Researcher: The target is a DUF1643 domain-containing protein from Eubacteriales: MSMANTIETNSTVKTTAVFSKNRKDRYLLKAEWDSNKKSFAIIMTFPSSADELTLNQTTMLVSNEAIKNDFGSVSIVNVFSSINNEAPKIDKTNTSIVMRECENADTIIVAYGRNTSHEEEKRTF

The starting antibody Fv, numbered sequentially along each chain: VH: QVQLVQSGAEVKKPGASVKLSCKASGFTFNSFAISWVRQAPGQGLEWMGEIVLPYGTTNYAQKFQGRVTITADTSTSTAYMELSSLRSEDTAVYYCARGLPLIVPEYPPRIRFLLSSWGQGTLVTVSS VL: DIQMTQSPSSLSASVGDKVTITCHASQGISDNLAWYQQKPGKAPKPLIYAADNLMSGVPSRFSGGGSGADYTLTISSLQPEDFATYYCQQYYSLPLTFGQGTKVEIK

Predicted starting complex, target first:
Amino acid sequence: MSMANTIETNSTVKTTAVFSKNRKDRYLLKAEWDSNKKSFAIIMTFPSSADELTLNQTTMLVSNEAIKNDFGSVSIVNVFSSINNEAPKIDKTNTSIVMRECENADTIIVAYGRNTSHEEEKRTF
Amino acid sequence: QVQLVQSGAEVKKPGASVKLSCKASGFTFNSFAISWVRQAPGQGLEWMGEIVLPYGTTNYAQKFQGRVTITADTSTSTAYMELSSLRSEDTAVYYCARGLPLIVPEYPPRIRFLLSSWGQGTLVTVSS
Amino acid sequence: DIQMTQSPSSLSASVGDKVTITCHASQGISDNLAWYQQKPGKAPKPLIYAADNLMSGVPSRFSGGGSGADYTLTISSLQPEDFATYYCQQYYSLPLTFGQGTKVEIK
């Protein structure tokens, strides 16, 4: 078998999702590919329907940006945990997981509260 | 390892100004908030203000508005606090602290900062 | 500004005692309350946020409670390393404000 002008590379990504038992809430979506590199957390408003295997466009864009900037992981957390956006509610489990991921992150991005017509500067970071 | 290293102790006369530094390491400096808190001898903690580095915005307690200026230099990962028109009651230990996001879960949501990691403190003594 | 009033301002207790510190806000703060511990000569450190969530590494003998305008910090079985001053702090609105502190001393 001749493979003279090819190179095979591979990689492993550990993905983790944390849901409520009834799966109506998603508290965390995390991807890790290099534990020796810096960690990245992003706070959004509401979780998407993505899980540890089924990615969406936002999850892919955030992960690719983290890879470009030489991070080894990304943690996606949200202000509100409800997947369907039906009623924002206070969730103490979500509060705890958001803080844990922020404590462990080297970089945090807050990606909510933006108004493309009018900036809400005092409402975001 | 998150670390905040503050400048050394200062002795000042009333009416002078002081500018303290807070050098950060172990985290991405411009993705967090830096707060300044002071503590007069034998007294409690008093929040002075913050700089929210991603947006460069500052918030000051009204008591210090007009006398305090909080700035940062992202190239050196250093925050600064300048307090002017010093009085004897400004004698205190001054702390810087890194803020972690704390969500006030109202709609629209608000972000505040938990003072998670603190510098060692800088004593400023104001005496004639 | 939201004023935070702690009670008591100091207390003496023995190792193994249950200690309860109260914190009253001048208005409701919807569980947006943190507790900090400060040992002599050291910077404060956070113990609790959102009224009752422990920071990582904080022993389970610490707990937070209360709602609305009235909150508590409880140490279920006091240990030698718990002799410190404790501060509540609201983060509902700016400016952030601390209680005046509660000094816990060995009896």

Modeller: All structures and outcomes here are computed predictions, not measurements.

Researcher: Is the heavy-chain variant H:Pro54Arg/H:Leu114Pro worth pursuing for binding?

Modeller: No, predicted binding is far worse. H:Pro54 has no steady contact, while H:Leu114 packs against target Met99. The variant has no reliable pose, so neither change can be singled out.

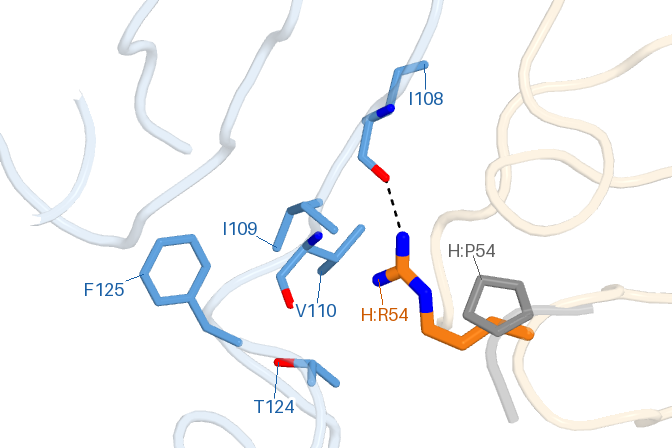
H:Pro54Arg near target Ile108 to Val110, with the old side chain gray, the new orange and target residues blue. Only one of the repeated predictions is pictured each time, with dashes for its possible hydrogen bonds; only those that persist from model to model count as bonds in the text.

Researcher: With H:Pro54Gln/H:Tyr107Trp, is the complex more or less stable?

Modeller: More stable, as modelled, making this the incumbent. The pose shifts, and H:Gln54 hydrogen-bonds to the target backbone at Ile108 and Val110 and packs against Ile109. H:Trp107 keeps tyrosine's contact with target Phe80 and adds Phe46 and Pro88, plausibly through its larger ring. Either change could be responsible.

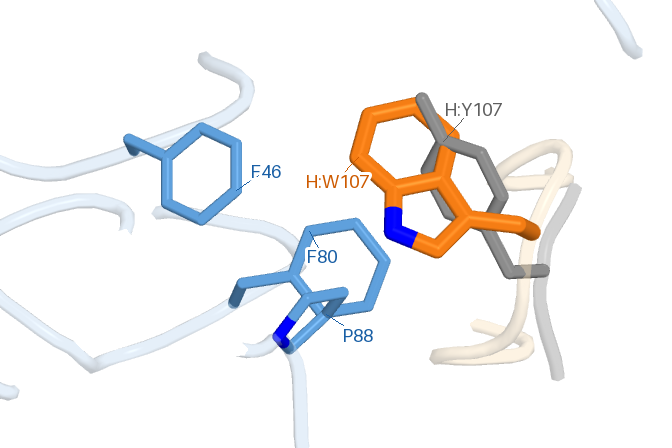
H:Tyr107Trp with target Phe46, Phe80 and Pro88.

Researcher: Does H:Phe32Leu/H:Leu102Met hold the target more firmly?

Modeller: No, the predicted hold is weaker. The new residues keep their respective target partners, Ile108 and Met99, but the pose moves, and H:Pro101 loses target Cys102. Shape may matter here as well as hydrophobicity.

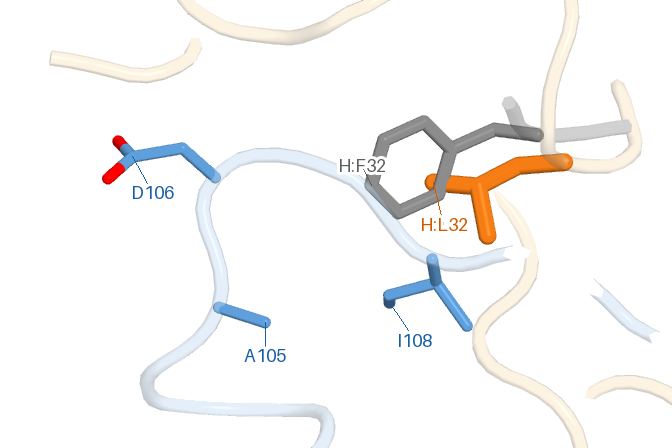
H:Phe32Leu with target Asp106 and Ile108.

Researcher: Is H:Ser31Thr/H:Gln54Ile worth pursuing?

Modeller: No, it is predicted to bind far worse. Both positions lose their hydrogen bonds to the target backbone, as does H:Tyr55. H:Thr31 retains only target Thr107, and H:Ile54 grazes Ile109. Branched side chains may fit poorly against this strand.

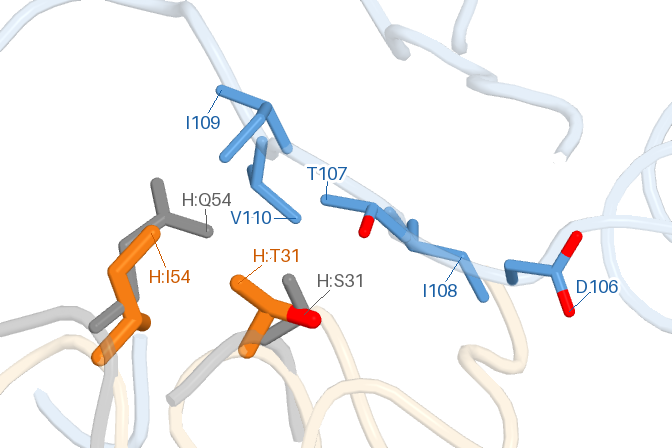
H:Ser31Thr/H:Gln54Ile along target Asp106 to Val110.

Researcher: How stable is the complex with H:Arg110Ala and, in the light chain, L:Leu94Phe?

Modeller: About equally stable in the prediction. H:Arg110 only brushes target Tyr112, as does alanine. L:Phe94 reaches target Thr124 where leucine has no steady partner, without evident benefit.

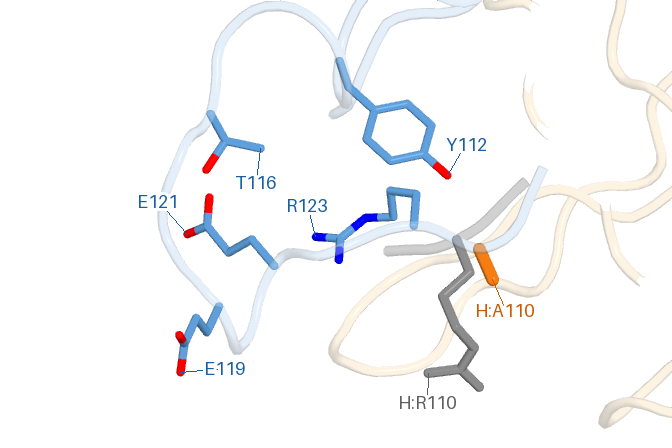
H:Arg110Ala near target Tyr112 and Arg123.

Researcher: Does H:Pro109Arg/L:Tyr49Val give a firmer hold?

Modeller: No, the computed hold is much weaker. H:Arg109 gains a salt bridge to target Glu120 but gives up proline's contact with Val79. L:Val49 keeps target Met99 but loses Thr95. The pose shifts, and H:Trp107 leaves target Phe80. The charge pair apparently cannot repay the lost packing.

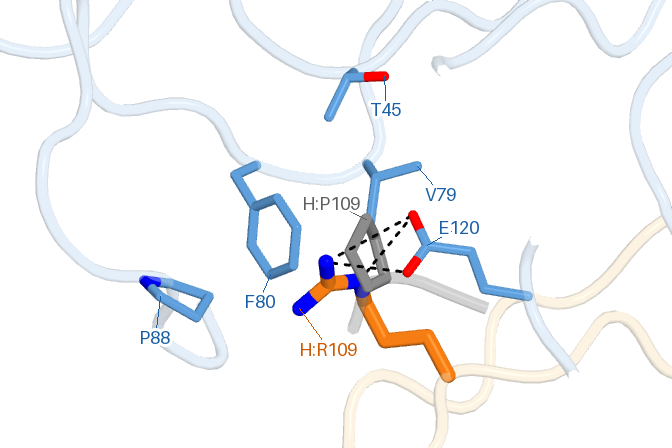
H:Pro109Arg with target Val79, Phe80 and Glu120.

Researcher: Is H:Ser31Thr worthwhile alone?

Modeller: No, predicted binding is worse. Threonine keeps the hydrogen bond to target Ile108's backbone and shifts its packing from Ile108 to Ile109. Elsewhere, H:Ile103 loses target Thr95 and H:Ile111 loses Ile43, so the extra methyl may disturb the fit. The larger earlier drop suggests H:Ile54 adds its own cost.

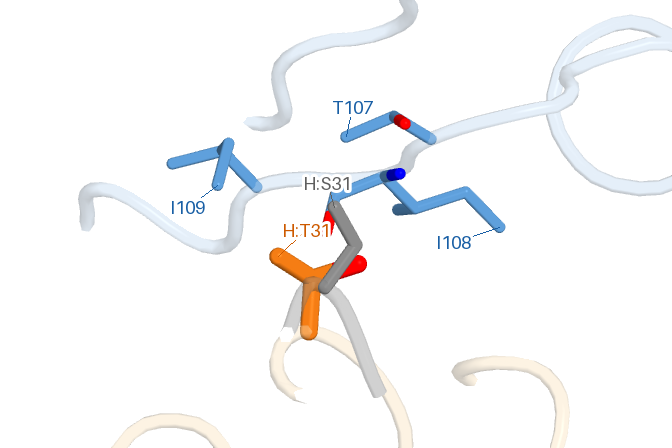
H:Ser31Thr with target Thr107, Ile108 and Ile109.

Researcher: What does H:Thr28Ser/H:Gln54Ser do to stability?

Modeller: The modelled complex is about equally stable. H:Ser28 keeps the hydrogen bond to target Thr107 but loses the one to Asp106. H:Ser54 loses glutamine's contacts, while H:Tyr55 gains packing against target Val110. Glutamine's hydrogen bonds therefore seem dispensable, and isoleucine's trouble may be its shape.

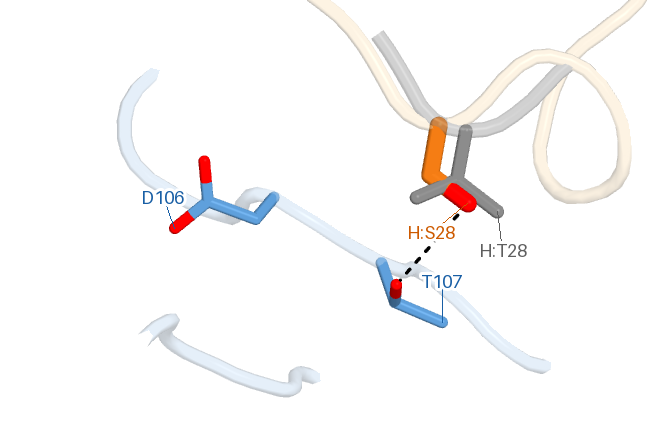
H:Thr28Ser with target Asp106 and Thr107.

Researcher: Does H:Tyr55Glu tighten the grip?

Modeller: No, the predicted grip is about the same. Tyrosine's hydrogen bond to target Val110's backbone goes, and glutamate just skims Phe125. A backbone bond gained between H:Thr28 and target Asp106 may compensate.

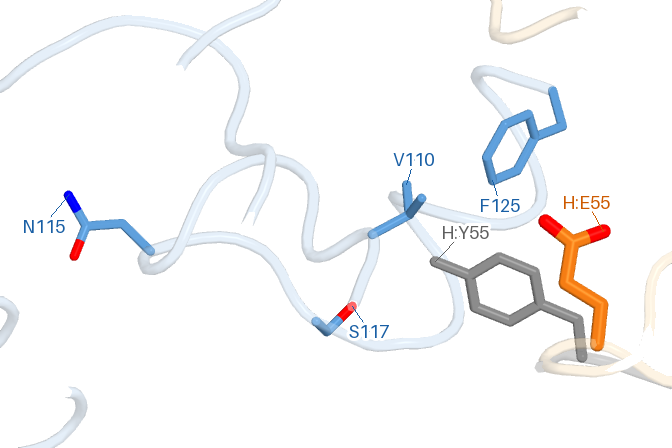
H:Tyr55Glu near target Val110 and Phe125.

Researcher: Is H:Phe32Ala/H:Leu100Phe worth pursuing?

Modeller: No, it is expected to bind worse. H:Phe100 extends leucine's contact with target Glu103 to Met99, Cys102 and Ile108. But H:Ala32 loses Ile108, and H:Ser31 loses its hydrogen bond there. The new ring apparently cannot replace the old.

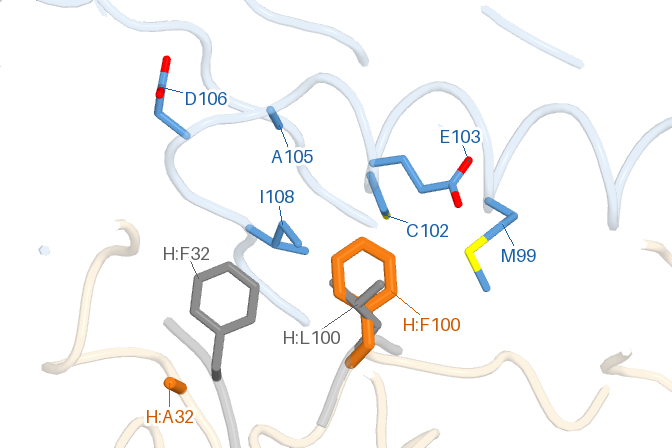
H:Phe32Ala/H:Leu100Phe with target Met99, Cys102, Glu103 and Ile108.

Researcher: Is the complex more or less stable with L:Asp31Thr/L:Tyr92Arg?

Modeller: Its predicted stability is about the same. L:Thr31 gives up aspartate's salt bridge to target Lys92 and hardly reaches Ile90. Neither L:Tyr92 nor L:Arg92 makes steady contact. That bridge may be exposed to water and so contribute little.

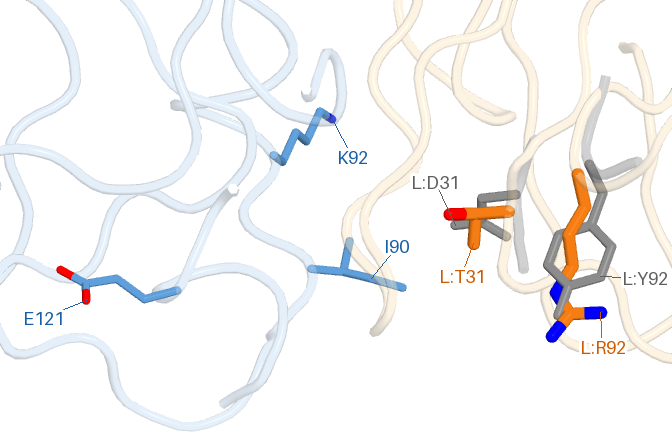
L:Asp31Thr/L:Tyr92Arg with target Ile90, Lys92 and Glu121.

Researcher: Does L:Asn53Leu hold on more firmly?

Modeller: Yes, more firmly in the model, and it becomes the incumbent. Asparagine only grazes target Lys92 and Ser96, whereas leucine packs against both and Thr95. These polar helix residues also offer nonpolar carbon, which leucine probably covers better.

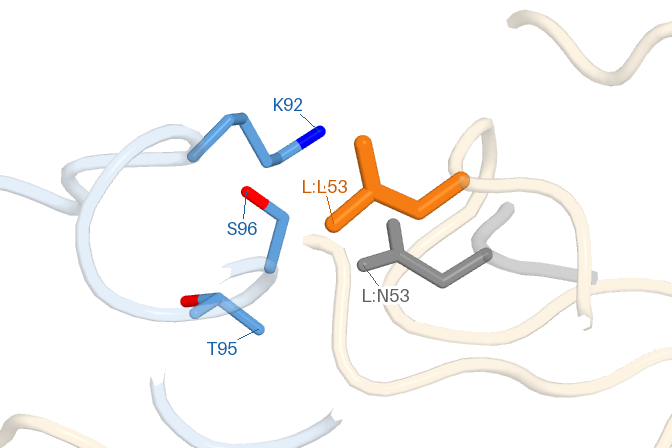
L:Asn53Leu with target Lys92, Thr95 and Ser96.

Researcher: Is H:Pro105Val/L:Leu53Trp worth pursuing?

Modeller: No, computed binding is far worse. The pose shifts, and H:Val105 trades proline's target partners, Val79, Phe80 and Ile90, for Lys92 and Thr95. L:Trp53 hydrogen-bonds to target Ser96 but loses Lys92 and Thr95. Tryptophan may be too bulky, though either change could be at fault.

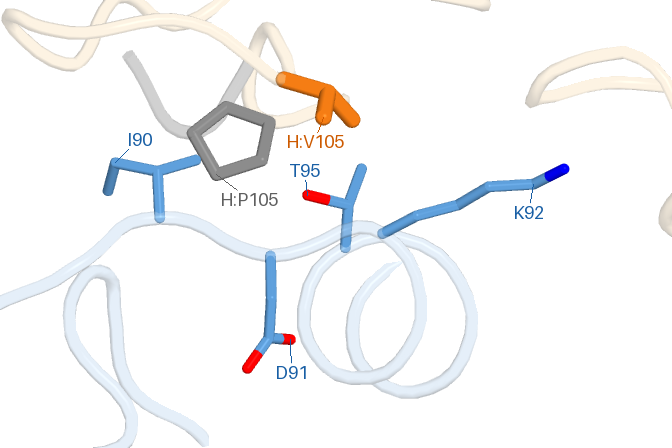
H:Pro105Val near target Ile90, Lys92 and Thr95, with the old binder laid onto the new pose.

Researcher: How does H:Tyr55Glu/H:Pro105Lys affect stability?

Modeller: The predicted complex is more stable, so this is the new incumbent. H:Glu55 loses the bond to target Val110 and only brushes Arg114. H:Lys105 keeps just Ile90 of proline's partners. However, the pose shifts, bringing H:Ile103 onto target Ile90 and H:Trp107 onto Pro88. Since H:Tyr55Glu alone is neutral in an earlier background, lysine or the pairing may help by resettling the CDR-H3 loop.

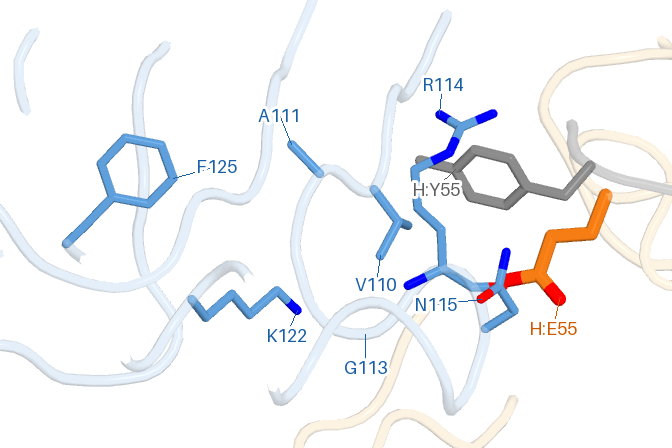
H:Tyr55Glu near target Val110, Arg114 and Phe125.

Researcher: Does H:Gln54Tyr/H:Pro101Phe strengthen the hold?

Modeller: No, the modelled hold is far weaker. H:Tyr54 packs against target Val110 but loses glutamine's hydrogen bonds to Ile108, Val110 and Arg114. H:Phe101 keeps proline's target partners, Ile43, Cys102 and Ile108, and adds Val110. With serine tolerated at H:54 earlier, crowding or altered loop shape seems likelier than lost bonds alone.

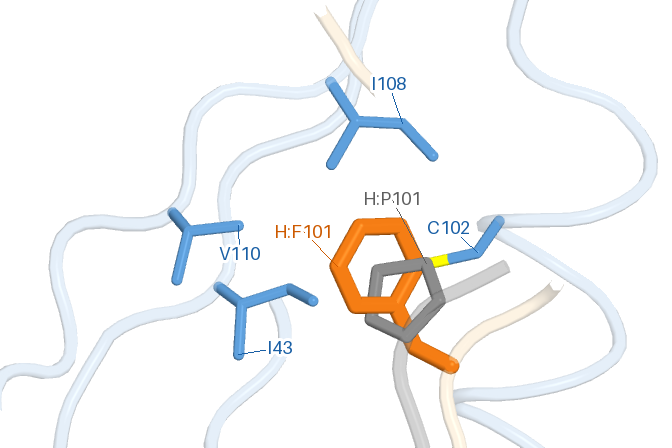
H:Pro101Phe with target Ile43, Cys102, Ile108 and Val110.

Researcher: Is H:Leu102Pro worthwhile for binding?

Modeller: No, predicted binding is far worse. Proline still touches target Met99, but the pose moves: H:Pro101 loses target Ile108, H:Trp107 loses Pro88 and H:Pro109 loses Ile90. A second consecutive proline probably distorts the loop.

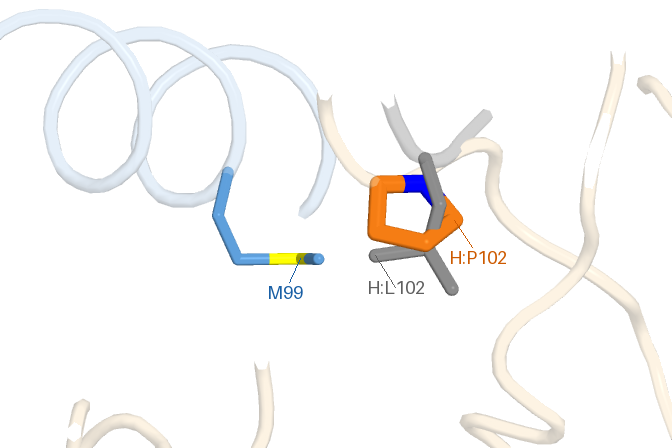
H:Leu102Pro with target Met99.

Researcher: Which design is best overall?

Modeller: The incumbent, carrying H:Pro54Gln/H:Tyr55Glu/H:Pro105Lys/H:Tyr107Trp/L:Asn53Leu. It is predicted to bind far better than the start, with a confidently modelled interface: VH: QVQLVQSGAEVKKPGASVKLSCKASGFTFNSFAISWVRQAPGQGLEWMGEIVLQEGTTNYAQKFQGRVTITADTSTSTAYMELSSLRSEDTAVYYCARGLPLIVKEWPPRIRFLLSSWGQGTLVTVSS VL: DIQMTQSPSSLSASVGDKVTITCHASQGISDNLAWYQQKPGKAPKPLIYAADLLMSGVPSRFSGGGSGADYTLTISSLQPEDFATYYCQQYYSLPLTFGQGTKVEIK

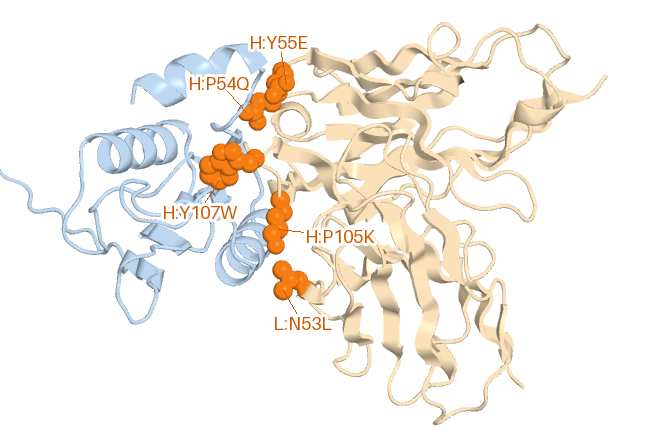
The final complex, with the target pale blue, the binder pale orange and changed side chains as orange spheres.

Researcher: What does this target want from a binder?

Modeller: The predictions favor well-fitted hydrophobic packing from CDR-H3: H:Pro101 against target Ile43, Cys102 and Ile108, leucines at H:100, H:102 and H:114 against Met99, and H:Ile103, H:Trp107 and H:Pro109 across the patch formed by Val79, Phe80, Pro88 and Ile90. H:Lys105 also suits the edge of that patch, at least alongside H:Glu55.

Along target Asp106 to Val110, they favor small polar H:Ser31, aromatic H:Phe32 and a polar residue at H:54. On the target helix, they favor medium-sized, nonpolar L:Leu53 beside aromatic L:Tyr49.

They disfavor threonine at H:31 and proline at H:102. Bulky hydrophobic replacements at H:54, H:101 and L:53 also look risky, though the evidence comes only from paired changes. Extra contacts or salt bridges offer no predicted advantage when the surrounding packing suffers.